# Side-chain swaps in a minibinder against a pRiA4b ORF-3 family protein

Target, a plasmid pRiA4b ORF-3 family protein from Actinomycetospora (possibly a single domain): MRKKARRTTRTTRIHLVGLALNGVEPPVTRSLELAADTDLEDLHLVLQAAMGWSNSHLHEFEVGGVTYGEPEGDEMEDEAGVRLSSLVEVGGTLTYTYDYGDLWGHTLTVLALSEPEPGVTYPRLVSAAGACPPEDCGGPMGYADLLAALRDPDDASHDEVVDWLGADFDPADPQREQLEQALAAQAWTPLGS

Starting minibinder, 63 residues: QDFADEYDEIIEIALEYFERRFKKQSGADSSDPSEISAAQALLFFEGMSEEQLIYVLALLQEQ

Here is the predicted structure of the unmutated complex.
């Protein structure tokens, strides 16, 4: 079993990444700074926190025709120990799929590489737009139906959707403070030079 | 309306960078579903403050 002790300091460069949830309106995006030496196992946890997912389903990464994830036989590569920086250069992308039933596809793009700022806690959420869809709502199509029902008080499902999401659910509000709280579980600071 | 001219100019510079960076260096065209377009890249910057955009643009220009 790999040790998962959280480091309070690291020596690494920083990726600025953009994350887009595919097929959803209004758009759901995040941008964040994270250690360039982040492996895919830890990246999964960072992406769950940055999006607002609850990590209650399987996931996979895909890049260059290769699929990575938690080992389930011989069908995919083990994500543990595989660094994002070894797979994707600046300007490159990888796909992250969460929940094989709902098929939440995400495109992650490495936008820039920089030096860590002393005293800054990483990962750092730089921007967030759009609320994370609710778990188990039926993927992008199910979410579109959910939002249509929420907007129309005469829809037969309206009251159920209000009970589920709350009458003031705003698909444009990422609830940034909640995302930052979830990201704090992955937090570290650069080593002093 | 003409918002802050500085902000609009920063956005235009970022768009030009993304158009050069992703179209030219990825070896892929816009039909690849895993490729990010300049317009999609701009979505990552919606809602950022001017200070955050200046920071991000400086990083992008150093690449």
């Amino acid at each position: 079993m790999r040790k998962k002790a959280r480091r309070t300091t690291r020596t690494t460069r920083i990726h600025l990444v953009g994350l887009a949830l595919n097929g959803v309106e209004p758009p759901v995006t995040r941008s964040l700074e994270l250690a360039a030496d982040t492996d895919l196992e830890d990246l999964h946890l960072v992406l769950q926190a940055a999006m607002g997912w609850s990590n209650s389903h399987l996931h996979e990464f895909e890049v260059g025709g290769v699929t990575y994830g938690e080992p389930e036989g011989d069908e995919m590569e083990d994500e543990a120990g595989v660094r994002l920086s070894s797979l994707v250069e600046v300007g490159g992308t990888l796909t992250y799929t969460y929940d094989y039933g709902d098929l939440w596809g995400h495109t992650l793009t490495v936008l820039a590489l920089s030096e860590p700022e002393p005293g800054v806690t990483y990962p750092r959420l730089v921007s967030a737009a759009g609320a994370c869809p609710p778990e188990d709502c039926g993927g992008p199509m199910g979410y579109a139906d959910l939002l249509a029902a929420l907007r129309d008080p005469d829809d037969a499902s309206h009251d159920e959707v209000v009970d589920w999401l709350g009458a003031d659910f705003d698909p444009a509000d990422p609830q940034r403070e909640q995302l930052e709280q979830a990201l704090a579980a992955q937090a570290w600071t650069p080593l002093g030079s | 309306q003409d918002f802050a001219d500085e902000y609009d100019e920063i956005i235009e510079i970022a768009l030009e960078y993304f158009e050069r960076r992703f179209k030219k260096q990825s070896g892929a065209d816009s039909s690849d579903p895993s490729e990010i377009s300049a317009a999609q890249a701009l979505l990552f910057f919606e809602g950022m403050s001017e200070e955050q955009l200046i920071y991000v643009l400086a990083l992008l220009q150093e690449q």

The site was a face of target strands, with nonpolar L16, A20, L111 and V126 among small polar residues, loops including E89 and V90, and charged E33, E117 and R124. The binder met it with three helices and their loops.

Nothing here was made or assayed: all structures and effects on binding were computed. Each round was compared with the template, the most favorable design up to that point.

## Round 1. Position 44

Swapping F to Q at position 44, in helix 2, was predicted to be deleterious. The phenylalanine had rested on target G18, L19, A20, T29 and L111, and without it the binder could not be placed reliably. A polar amide was probably a poor cover for this largely nonpolar patch.

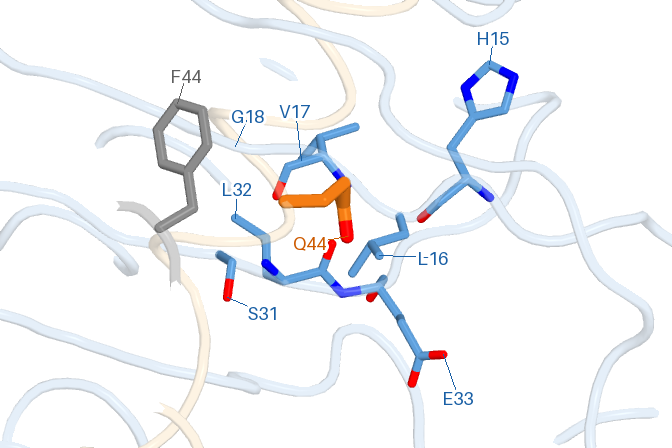
F to Q at position 44, overlaid on the template pose near target L16, G18 and S31, with the old side chain gray, the new orange and target residues blue. Dashes in these pictures mark polar contacts in a single prediction; the text follows the consensus of the predictions, so the two can differ.

## Round 2. Positions 21, 55 and 59

R to Y at position 21 (helix 1), Y to F at 55 and L to M at 59 (both helix 3) were together predicted to be deleterious. Binder R21 had hydrogen-bonded to the target's V90 backbone, Y55 had done so to target E33, and L59 had lain against target S114. The variant's pose was uncertain. Losing the tyrosine hydroxyl may have mattered, but no swap was isolated.

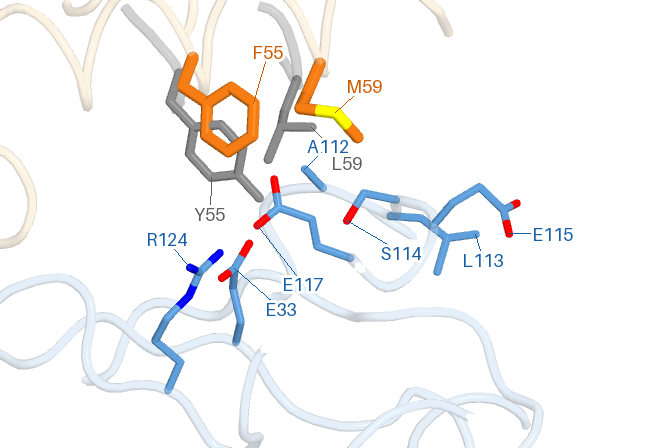
Y to F at 55 and L to M at 59, overlaid on the template pose near target E33 and S114.

## Round 3. Positions 34, 44 and 59

The prediction was deleterious for S to H at loop position 34, F to S at 44 and L to T at 59. No dependable pose emerged. Binder S34 had made a backbone hydrogen bond to target T93, which histidine could in principle keep. The likelier cost was replacing nonpolar packing groups with small polar ones, especially at 44, given round 1.

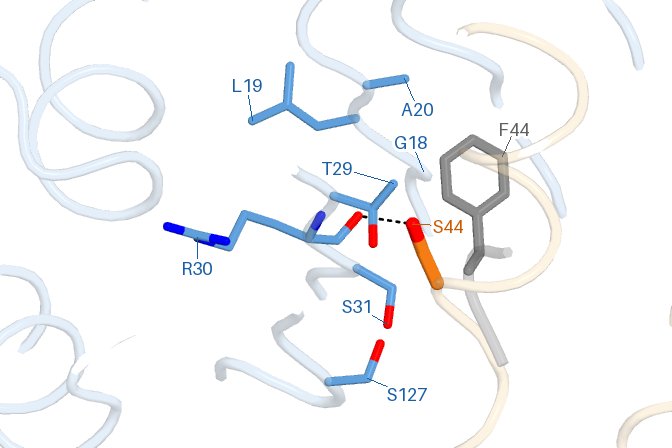
F to S at 44, with target G18, L19, A20 and T29.

## Round 4. Positions 21, 26 and 55

R to N at position 21, S to L at 26 (helix 1) and Y to R at 55 were predicted to be beneficial, and became the template. Where tyrosine had hydrogen-bonded to target E33, arginine formed salt bridges with E33 and E117, despite the like charge of target R124 nearby. Binder N21 only grazed target V90, position 26 still lacked a stable partner, and binder F22, L43 and M48 lost some contact. Charge pairing was a plausible, though unisolated, source of the gain.

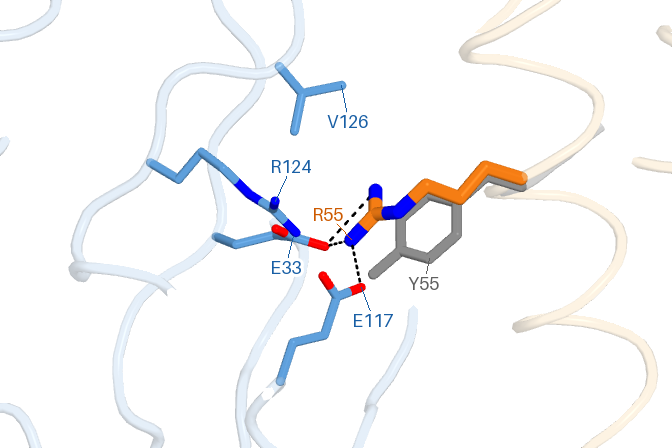
Y to R at 55, with target E33, E117 and R124.

## Round 5. Position 43

L to M at position 43, in helix 2, was predicted to be deleterious. Both side chains packed against target T29. Elsewhere, binder V56 left target L16, while binder Y17, F22 and Q25 gained contacts. These shifts did not clearly explain the result, and the template kept its leucine.

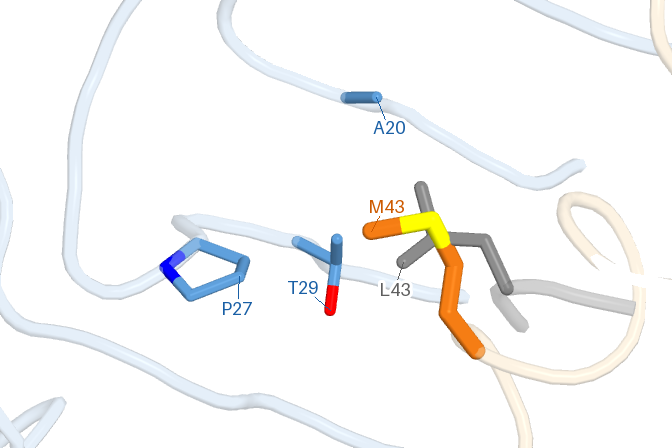
L to M at 43, with target A20, P27 and T29.

## Round 6. Positions 41, 52 and 59

A strongly deleterious effect was predicted for A to D at position 41 (helix 2), Q to K at 52 (helix 3) and L to K at 59. Binder A41 had skimmed target L111, Q52 had packed on target V126 and bonded to its backbone, and L59 had met target S114. The variant found no reliable placement, perhaps because charged groups are costly to bury without partners.

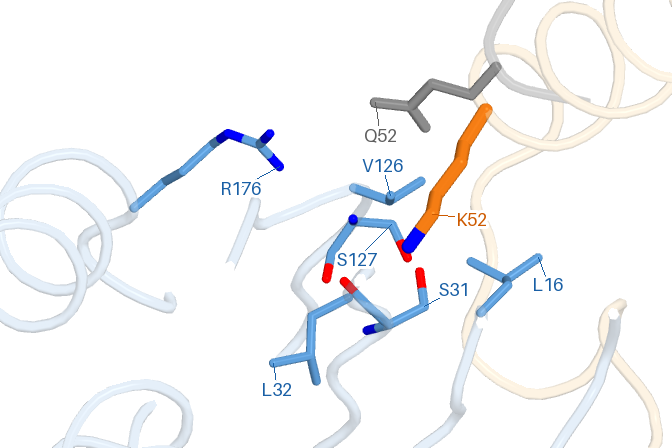
Q to K at 52, overlaid on the template pose near target L16, V126 and S127.

## Round 7. Positions 22, 52 and 62

F to M at position 22 (helix 1), Q to D at 52 and E to S at 62 (helix 3) were predicted to be beneficial and were carried forward. Methionine lay on target G91 as phenylalanine had. Aspartate stayed against target V126 but lost the hydrogen bond, and position 62 had no lasting contact in either form. Binder R55 also lost its salt bridge to target E117. The contacts therefore did not account for the gain.

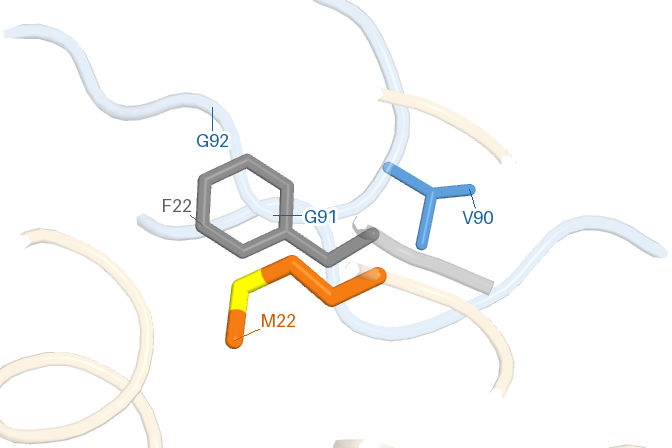
F to M at 22, with target V90, G91 and G92.

## Round 8. Positions 25, 26, 60 and 63

Q to I at position 25 (helix 1), L to V at 26, L to E at 60 (helix 3) and Q to H at terminal position 63 were predicted to be strongly deleterious. Binder Q25 and L26 had brushed target E89 and V90, L60 had brushed target L111 and A112, and Q63 had hydrogen-bonded to the target's L113 backbone. The new pose was unreliable. Charge beside a nonpolar surface, or β-branched residues weakening helix 1, could have contributed.

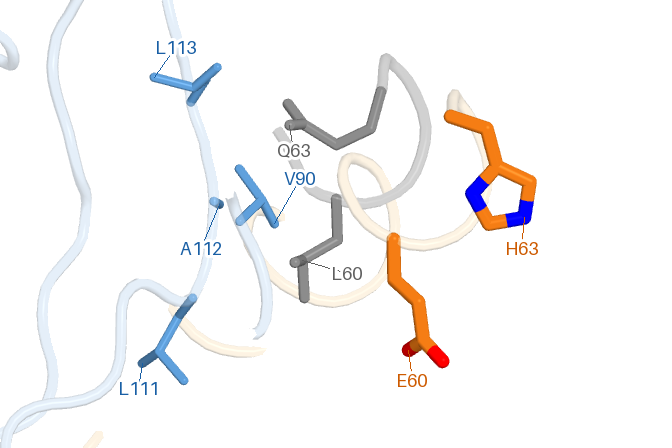
Q to H at 63 and L to E at 60, with target L111, A112 and L113.

## Round 9. Positions 25, 41, 44 and 60

Q to L at position 25, A to L at 41, F to V at 44 and L to K at 60 were jointly predicted to be strongly deleterious. No trustworthy pose remained. In the template, binder Q25, A41 and L60 had made little or no contact, whereas F44 covered a broad patch. Valine, though nonpolar, may have been too small to replace it, and lysine brought charge near target L111.

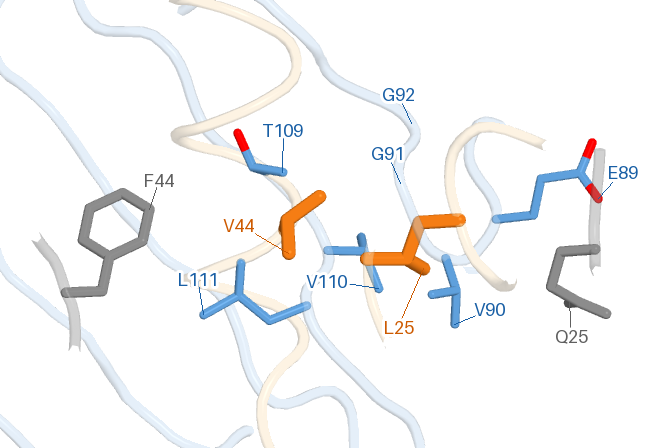
F to V at 44 and Q to L at 25, overlaid on the template pose near target E89, V90 and L111.

## Round 10. Positions 25, 47, 48 and 59

The prediction was beneficial for Q to A at position 25, G to N at 47 (helix 2), M to F at loop position 48 and L to I at 59, and all entered the template. Methionine had packed only on target V126, but phenylalanine also reached S31 and S127. Binder N47 lightly touched target T29, S127 and A129, and A25 stayed peripheral. Binder I59 kept target S114, though both it and Q63 lost target A112. The ring's wider coverage may have helped, but no swap could be credited alone.

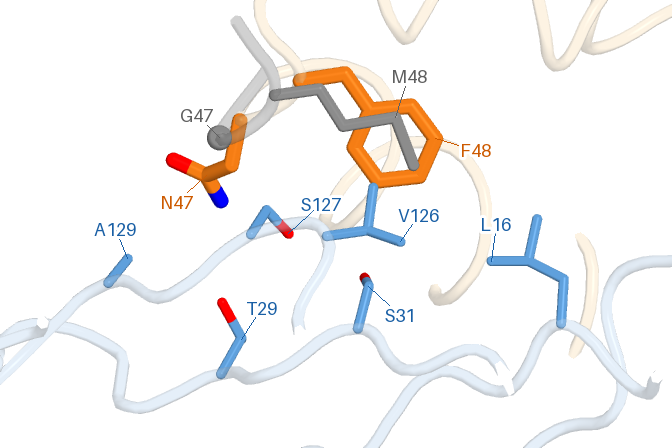
M to F at 48 and G to N at 47, with target T29, S31, V126 and S127.

## Round 11. Positions 41, 55 and 59

A to V at position 41, R to V at 55 and I to V at 59 were predicted to be strongly deleterious. The binder's placement became uncertain. Valine could not reproduce the salt bridge from binder R55 to target E33, offered less reach toward target S114, and added bulk near target L111. Its low helix propensity may have compounded these changes.

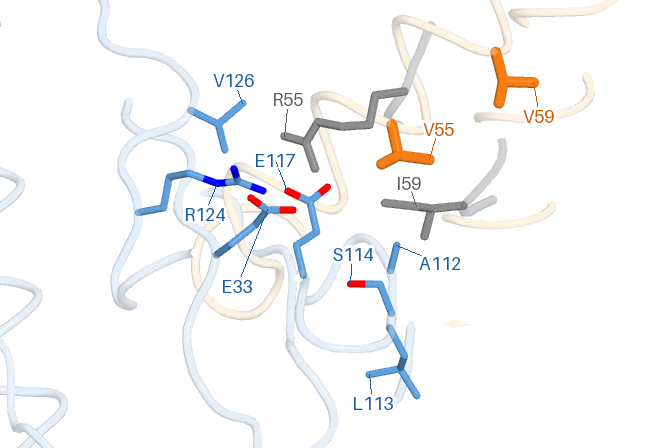
R to V at 55 and I to V at 59, overlaid on the template pose near target E33 and S114.

## Round 12. Position 34

S to Y at position 34 was predicted to be neutral and was not retained. At this stage neither residue held a steady contact with the target, which probably left room for the ring.

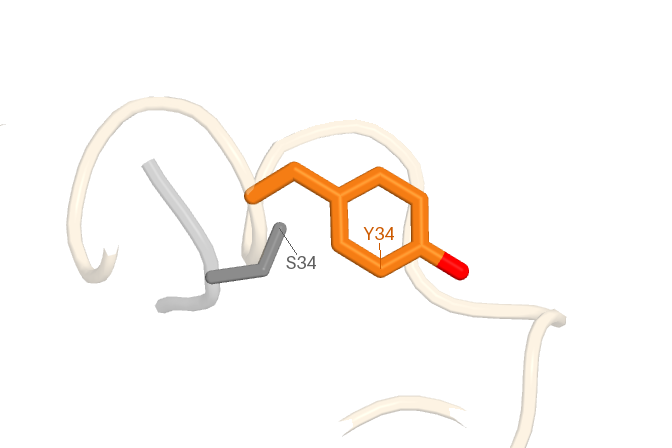
S to Y at 34, with no target residue near enough to draw.

## Round 13. Position 35

E to A at loop position 35 was predicted to be beneficial, giving a new template. Glutamate had had no stable partner, and alanine only grazed target G91, G92 and T93. Its neighbors, however, engaged: binder S34 and I36 formed backbone-to-backbone hydrogen bonds with target T93 and G91, respectively, and binder L26 packed on target E89. Removing a long, charged side chain apparently let the loop settle against the strand.

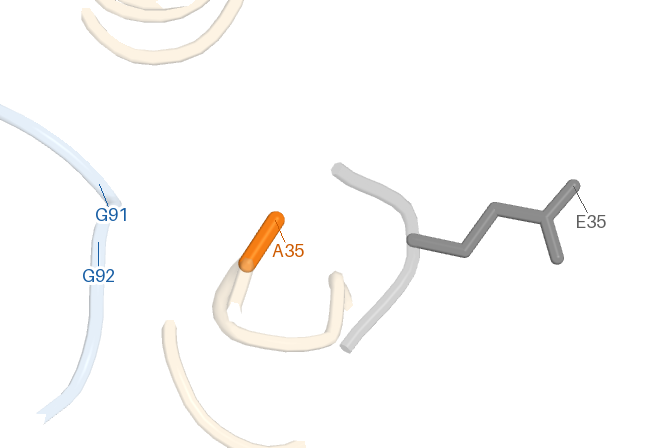
E to A at 35, with the old binder overlaid on the new pose near target G91 and G92.

## Round 14. Positions 28, 34, 36 and 48

Loop swaps of A to D at position 28, S to Y at 34, I to E at 36 and F to Y at 48 were predicted to be strongly deleterious. No credible pose resulted. Binder A28 had been clear of the target, but I36 had packed on target G91, T93 and T109, where a carboxylate might fit poorly. Tyrosine at 34, neutral earlier, now fell in an engaged loop, while tyrosine at 48 added a hydroxyl to the ring covering target V126. Their effects could not be separated.

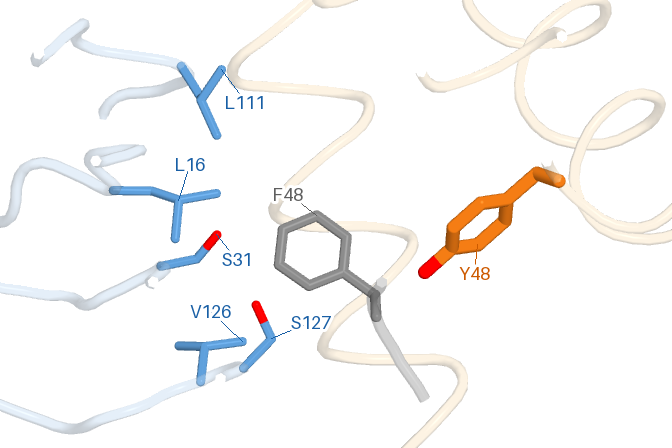
F to Y at 48, overlaid on the template pose near target S31, V126 and S127.

## Round 15. Positions 2, 21 and 40

For D to T at position 2 (N-terminal loop), N to V at 21 and Q to I at 40 (helix 2), the predicted effect was strongly deleterious. Binder D2 had had no steady contact, N21 had grazed target V90, and Q40 had grazed target A20, N22 and T107. Such light contacts did not explain the loss of a reliable pose, although β-branched residues might have strained the helices.

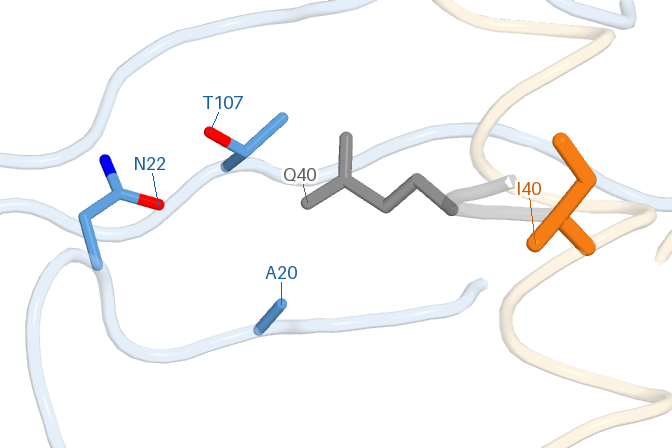
Q to I at 40, overlaid on the template pose near target A20, N22 and T107.

## The final design and the target's preferences

The best design combined the swaps of rounds 4, 7, 10 and 13. It was predicted to be far better than the start, with a confidently modelled interface.

Final sequence: QDFADEYDEIIEIALEYFERNMKKALGADSSDPSAISAAQALLFFENFSEEDLIRVLAILQSQ

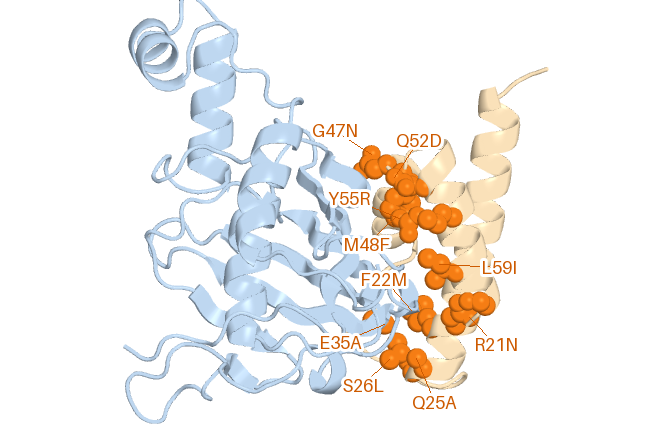
The final complex, with the target pale blue, the binder pale orange and side chains that differ from the start as orange spheres.

The predictions favored broad nonpolar coverage of the strands. Binder F44 lay over target G18 to A20 and L111, flanked by binder L43 on target P27 and T29 and binder F48 on target S31, V126 and S127. Binder F18 and M22 covered target G91, while binder V56 and I59 met target L16 and S114. Polar anchors came from binder R55 at target E33, binder N47 at target T29 and binder Q63 at the target's L113 backbone. Alanine was favored over glutamate at binder position 35, with the neighboring backbone paired to target G91 and T93.

On single-swap evidence, the predictions argued against glutamine at binder position 44 and methionine at 43. More tentatively, since these swaps came in groups, they disfavored small residues at 44, nonpolar residues at 55, and charge at 36, 59 or 60.